The target is a C-type lectin domain-containing protein from turtles (Testudines), possibly just one domain of it.

Target sequence: ETGPAPAEIRAPLCRGSGCKLCPRHWVPHRDKCYWLSEENQYWSRGRDDCSRRRSHLLVIQDREELEFTQKITGNQIPVWIGLNITSPGRKWTWVDGSPLNQTLFKVSGPAEENSCAAVKKNQIKSEICNTDYKWICQKEAVLI

Starting binder, an 88-residue miniprotein: MSEEERKEKQAEAIIEVLLEQKGMDEISENYDPELGEAVREALEEFVRKNIDNKEKLREVIIEIFRILPEAKSMEELARRLIELLRSQ

Predicted structure:
């Protein structure tokens, strides 16, 4: 944490025959770029904000990605991710439409109509969607 | 999607991400919009001219990232970027 040196210029990730680029203030990891919001908002407002940035709320594909995104937040604050309850069936569904893989991830807390998922301390938790949390947007890195 | 559309979308993505870097966006917003347009034009010409030459794109993009923290002013930054991009 270096307070007086905020947004740093990040060299592109080049390995072998390719480079991966992310926008200013986005953190690269694997083939994706991640951005933590500066504001706290309802889940739906965070979702809409990610869309305006040509991205989407974080969709977590495995444990390594969960752990990485917790490093972005410093592991201490809850952040909205791209998972919420959809009707009918009250199923946890990622914003890309895929269902939660419950063998990989468990959501603690109730699965109710107004339930959205946040992550804190490497755990996915059910929260009331109209809670003010920071959020993480995710998009593909530009590959060259 | 046609091959031409894929190349244009790729070029646009590269141009956009580069213009979103610190320093690049500040030229037009904080200093001189006409100079910022000159940088954008040079960048667009370079990327589109070289969309099929990935080694050239990488080489020049790496150099852009070296210039960004080195420049001491927006005018120097813009001048160096334009010279780099137009010499390709």
């Amino acid at each position: 944490e270096t307070g007086p040196a905020p947004a740093e210029i990040r060299a592109p990730l080049c390995r072998g025959s390719g480079c991966k680029l992310c926008p200013r203030h986005w953190v690269p990891h694997r083939d994706k770029c991640y951005w933590l919001s500066e504001e706290n908002q309802y889940w739906s407002r965070g979702r809409d904000d990610c869309s305006r940035r040509r991205s989407h709320l974080l969709v977590i594909q495995d444990r390594e990605e969960l752990e990485f995104t917790q490093k972005i937040t410093g592991n201490q604050i809850p952040v909205w991710i791209g998972l919420n309850i959809t009707s009918p069936g009250r199923k946890w569904t990622w914003v890309d439409g895929s269902p939660l893989n419950q063998t990989l991830f468990k959501v603690s807390g109730p699965a109710e109509e107004n339930s959205c998922a946040a992550v804190k301390k490497n755990q996915i938790k059910s929260e009331i969607c109209n809670t003010d949390y920071k959020w993480i947007c995710q998009k593909e890195a530009v590959l060259i | 999607m046609s091959e031409e559309e894929r190349k244009e979308k790729q070029a646009e993505a590269i141009i956009e991400v580069l213009l979103e870097q610190k320093g690049m966006d500040e030229i037009s917003e904080n200093y001189d919009p006409e100079l910022g347009e000159a940088v954008r034009e040079a960048l667009e010409e370079f990327v589109r001219k070289n969309i099929d030459n990935k080694e050239k794109l990488r080489e020049v993009i790496i150099e852009i990232f070296r210039i960004l923290p080195e420049a001491k002013s927006m005018e120097e930054l813009a001048r160096r970027l334009i010279e780099l991009l137009r010499s390709q």

The site on the target combines strand residues, including Leu21, Val142 and Ile144, with the Cys22–Arg24 loop and nearby basic side chains. Structures and effects on binding are a model's computed estimates, presumably reasonable but not measured. Residues below belong to the binder unless marked as the target's.

Candidate 1. What do Asp25Trp, Leu57Trp and Pro69Val do? Asp25 forms a salt bridge with target Arg24, while Leu57 and Pro69 touch target Ile144 and Ile9, respectively.

Prediction: The candidate scores below the start and cannot be placed reliably on the target. Two bulky tryptophans may be hard to accommodate.

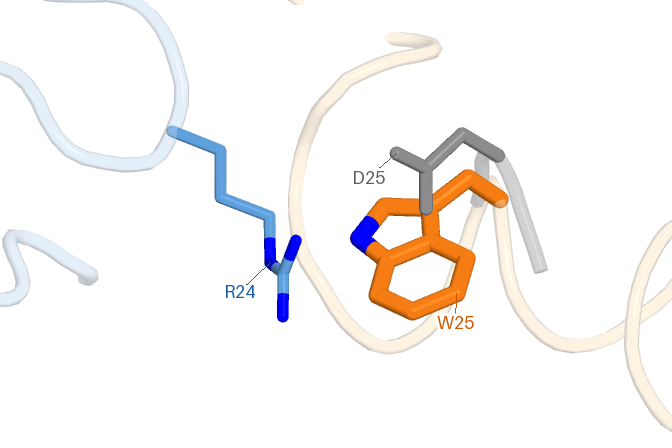
Asp25Trp beside target Arg24, with the old side chain gray, the new one orange and the target blue. In every panel, a dashed line is a polar contact in that particular model; the description keeps to bonds found in a majority of the models.

Candidate 2. How do Gln21Tyr, Phe65Ile and Arg66Glu fare? Gln21 hydrogen-bonds to the backbone of target Cys22, Phe65 covers target Ile9–Pro12 and Leu21, and Arg66 has no stable partner.

Prediction: Binding is less likely, by the model. No dependable arrangement emerges, leaving the cause unclear.

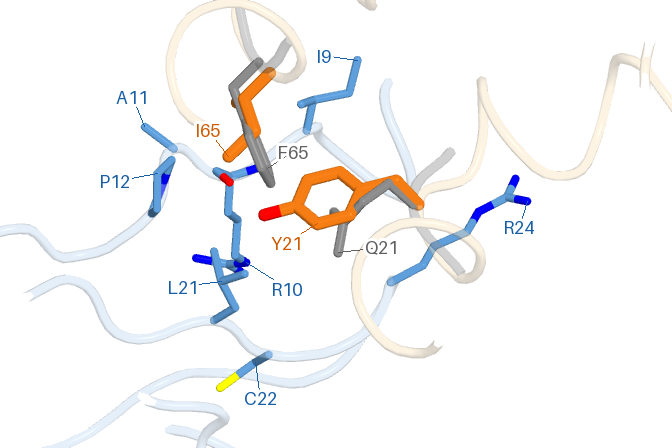
Phe65Ile and Gln21Tyr, overlaid on the earlier pose, near target Pro12, Leu21 and Cys22.

Candidate 3. Does Lys22Leu matter, given that Lys22 rests against target Arg24?

Prediction: The modelled interaction is essentially unchanged. That contact and Asp25's salt bridge are among the losses, perhaps offset by Gln21 settling against target Cys22 and Pro23.

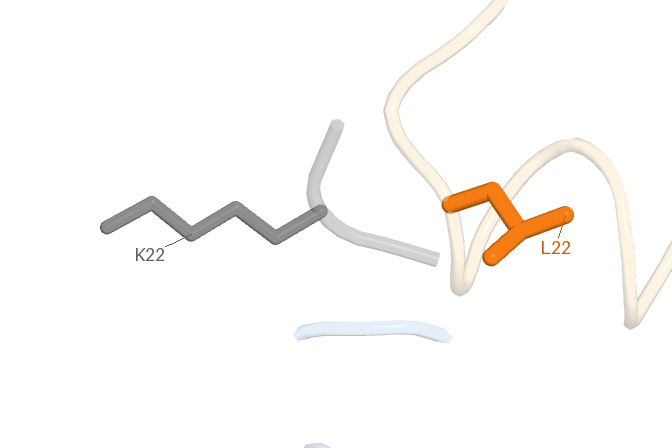
Lys22Leu, with the old binder overlaid on the new pose.

Candidate 4. What about Glu20Asp, Lys22Glu and Asp25Met? All three original residues contact target Arg24, and Glu20 also meets target Pro23 and Arg54.

Prediction: Expected affinity stays about level. Asp20 only grazes the target and Glu22 has no lasting contact, but Met25 lies against target Arg24, possibly compensating.

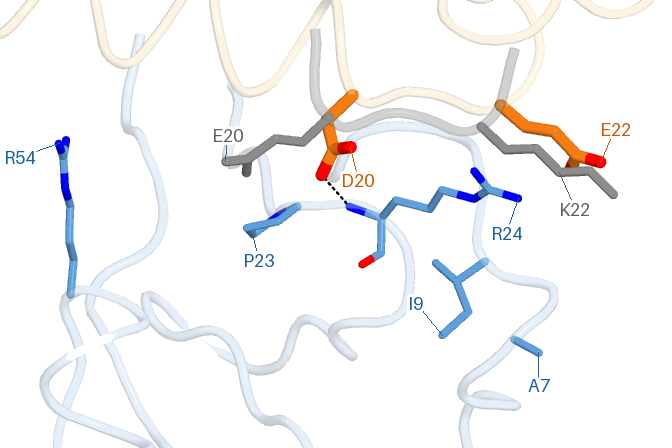
Glu20Asp and Lys22Glu near target Pro23, Arg24 and Arg54.

Candidate 5. What happens when Asp25Glu lengthens an acid paired with target Arg24?

Prediction: Little changes in silico. Glu25 keeps the salt bridge, suggesting that either length fits.

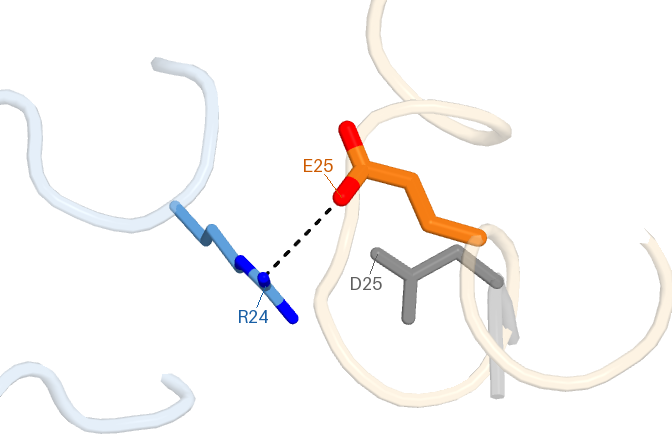
Asp25Glu beside target Arg24.

Candidate 6. What follows from Gln10Leu and Tyr31Gly? Gln10 brushes target Leu143, and Tyr31 has no regular contact.

Prediction: The candidate roughly ties with the start, still the running best. Leu10 only skims target Val142 and Leu143, probably burying little surface.

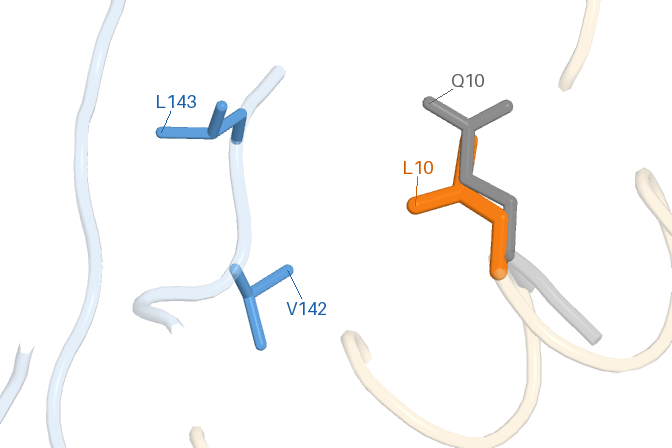
Gln10Leu near target Val142 and Leu143.

Candidate 7. How do Ile62Val, Phe65Ile and Leu68Lys compare? Ile62 grazes target Cys14, Phe65 covers target Ile9–Pro12 and Leu21, and Leu68 touches target Ile9.

Prediction: The modelled interaction gets stronger, making this the running best. Val62 still grazes target Cys14, Ile65 retains only target Pro12, and Lys68 has no stable partner. These reduced contacts do not explain the gain.

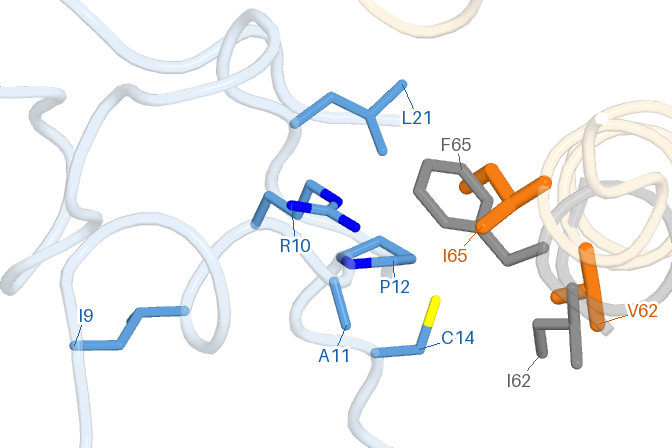
Phe65Ile and Ile62Val near target Ile9–Pro12, Cys14 and Leu21.

Candidate 8. What does Ile27Tyr do at a loop position lacking consistent target contact?

Prediction: It is expected to enhance affinity and is carried forward. Tyr27 reaches target Arg52, although Glu26 loses its salt bridge to target Arg24. An aromatic ring can lie along arginine's flat charged group, a plausible source of the benefit.

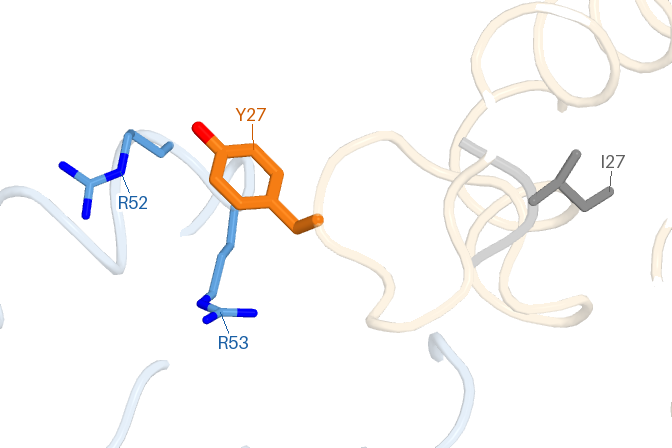
Ile27Tyr near target Arg52 and Arg53, with the old binder overlaid on the new pose.

Candidate 9. Do Ala13Asp and Val62Ile make a difference? Ala13 sits against target Val142, while Val62 currently lacks a stable contact.

Prediction: The model sees about the same binding, and neither is kept. Asp13 adds a salt bridge to target Arg54 and Ile62 meets target Cys14, so extra contacts need not bring a gain.

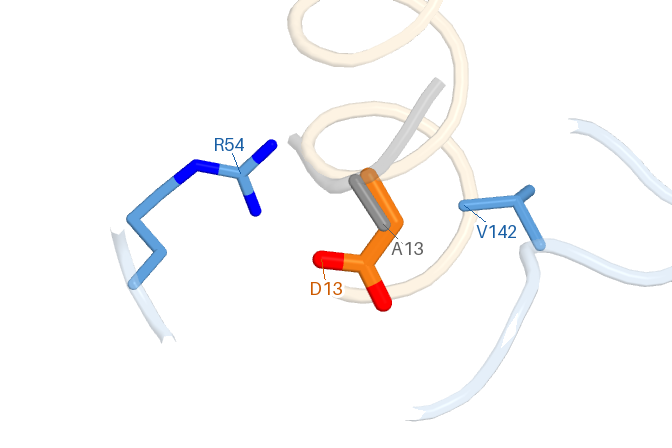
Ala13Asp near target Arg54 and Val142.

Candidate 10. What if Ala13Asp comes with Ile65Phe? Ala13 touches target Val142, and Ile65 now just brushes target Leu21.

Prediction: This scores about level with the running best, which stays. Asp13 touches target Val142 without forming the salt bridge. Phe65 covers target Ala11, Pro12 and Leu21, perhaps balanced by Ile61 losing target Ile144.

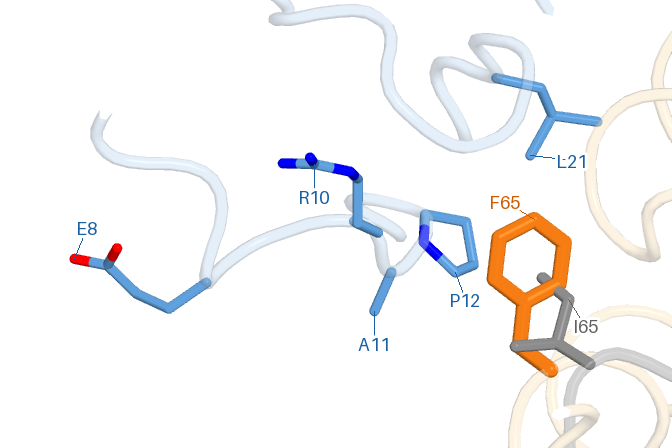
Ile65Phe near target Ala11, Pro12 and Leu21.

Candidate 11. How does Ile61Phe fare where isoleucine nestles against target Leu21 and Ile144?

Prediction: It underperforms the running best in silico. Phe61 has the same partners, so the larger, rigid ring presumably fits them less well.

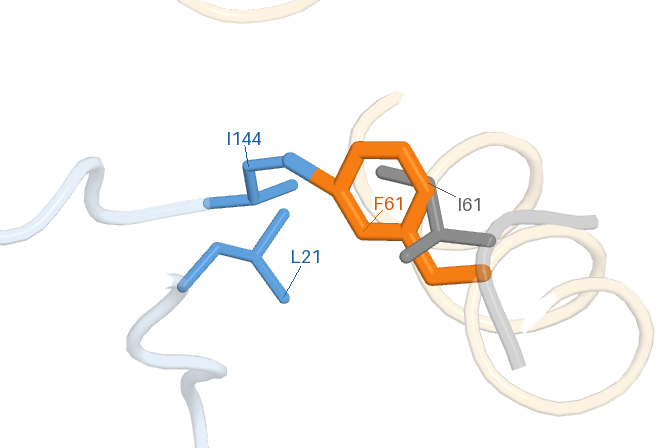
Ile61Phe near target Leu21 and Ile144.

Candidate 12. What comes of Ile14Met, Arg58Met and Lys68Gly? Ile14 touches target Ile144. Arg58 lies along target Gly18, Cys19 and Ile144, hydrogen-bonding to the latter's backbone. Lys68 has no stable partner.

Prediction: The modelled interaction gets weaker. Met14 keeps its contact, but Met58 loses target Ile144, and its side chain cannot donate that hydrogen bond. This may be the cost, despite a new bond from Lys54 to the backbone of target Ser17.

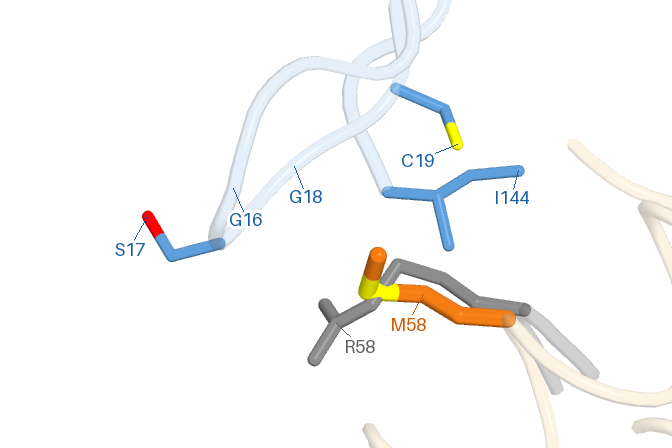
Arg58Met near target Ser17, Gly18, Cys19 and Ile144.

Candidate 13. What about Lys22Ser, Ile65Phe and Pro69Arg? Lys22 and Ile65 lightly touch target Arg24 and Leu21, respectively, and Pro69 now rests on target Arg24.

Prediction: The combination scores below the running best. Phe65 meets target Pro12 and Leu21, but Ser22 and Arg69 hold no contacts. Ala13 loses target Val142 and Glu20 its backbone bond to target Arg24, suggesting a shifted first helix.

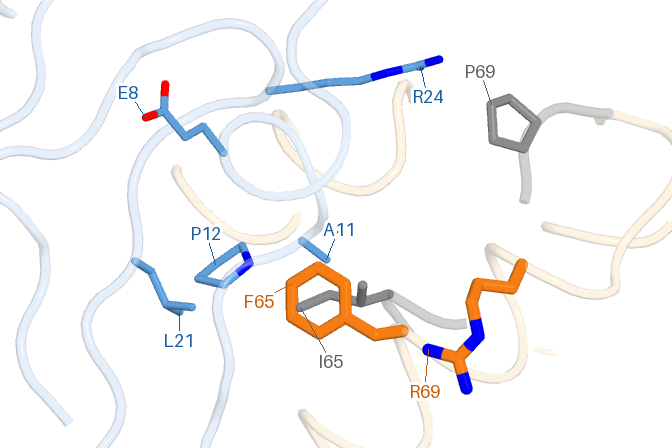
Ile65Phe and Pro69Arg near target Pro12, Leu21 and Arg24.

Candidate 14. How does Ala13Asp fare alongside Met24Phe? Ala13 contacts target Val142, while Met24, in a loop, has no regular target partner.

Prediction: The pair outperforms the running best in silico and is kept. Asp13 retains target Val142 and pairs with target Arg54, while Phe24 makes no lasting contact. Since Ala13Asp brought no gain in other pairings, Phe24 may help indirectly, but neither mutation is tested alone.

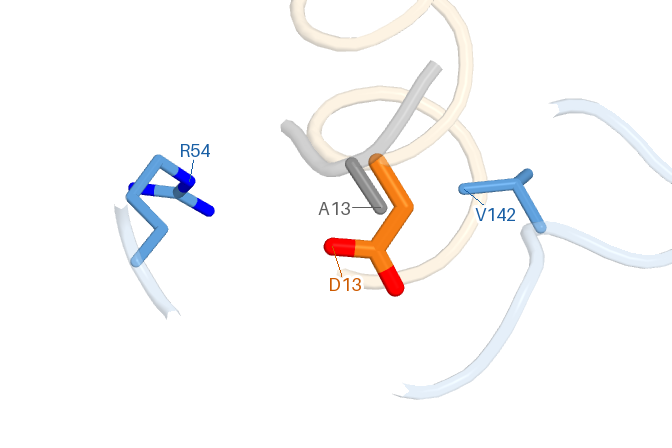
Ala13Asp beside target Arg54 and Val142.

Candidate 15. What do Val17Met and Gln21Tyr do? Val17 sits among target Leu21, Cys22, Pro23 and Val142, and Gln21 bonds to the backbone of target Cys22.

Prediction: Binding becomes far less likely, by the model. Met17 keeps the same neighbours, Tyr21 trades the hydrogen bond for contact with target Pro12, and Glu20 loses its backbone bond. Disrupted hydrogen bonding is a likely cause.

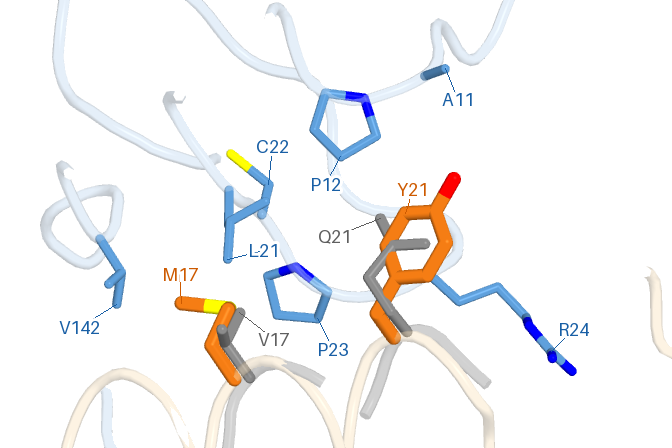
Val17Met and Gln21Tyr near target Pro12, Leu21–Arg24 and Val142.

Candidate 16. What does Gln21Tyr do alone, replacing the amide bonded to target Cys22?

Prediction: It is expected to reduce affinity sharply, even with Val17 intact. Tyr21 leans on target Arg24, apparently a poor substitute for glutamine's hydrogen bond.

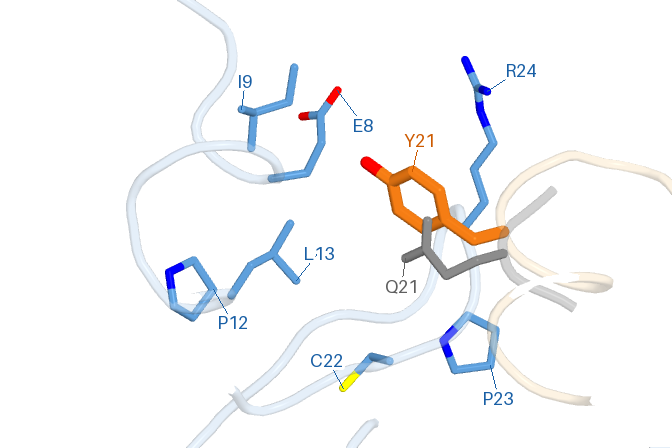
Gln21Tyr near target Cys22, Pro23 and Arg24.

Candidate 17. How does Glu20Val compare? Glu20 touches target Pro23, bonds backbone to backbone with target Arg24, and now forms a salt bridge with target Lys139.

Prediction: It scores far below the running best. Val20 keeps only target Pro23, and Gln21's bond moves from target Cys22 to target Arg24. Losing the charge may matter, since aspartate is tolerated in candidate 4, although in a different background.

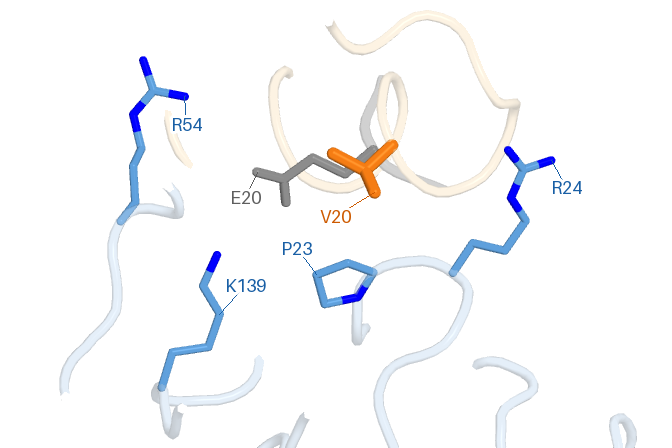
Glu20Val near target Pro23, Arg24, Arg54 and Lys139.

The overall best is candidate 14, carrying Ala13Asp, Met24Phe, Ile27Tyr, Ile62Val, Phe65Ile and Leu68Lys. It far outperforms the start in silico, with a confidently predicted interface.

Final sequence: MSEEERKEKQAEDIIEVLLEQKGFDEYSENYDPELGEAVREALEEFVRKNIDNKEKLREVIVEIIRIKPEAKSMEELARRLIELLRSQ

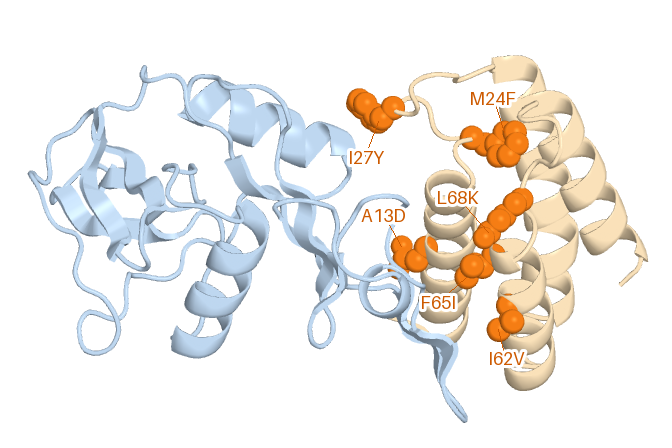
The final complex, with the target pale blue, the binder pale orange and side chains that differ from the start as orange spheres.

The predictions favor aliphatic side chains at binder positions 14, 17 and 61, against the hydrophobic patch of target Leu21, Val142 and Ile144. Around it, they favor Gln21 and Arg58 for hydrogen bonds to the target's backbone, an acid at position 20 near target Lys139, and Tyr27 against target Arg52. Asp13, facing target Arg54, shows a benefit only together with Phe24, and Val62, Ile65 and Lys68 are supported only as a group. The model argues against tyrosine at 21, valine at 20 and phenylalanine at 61, and less directly against replacing Arg58.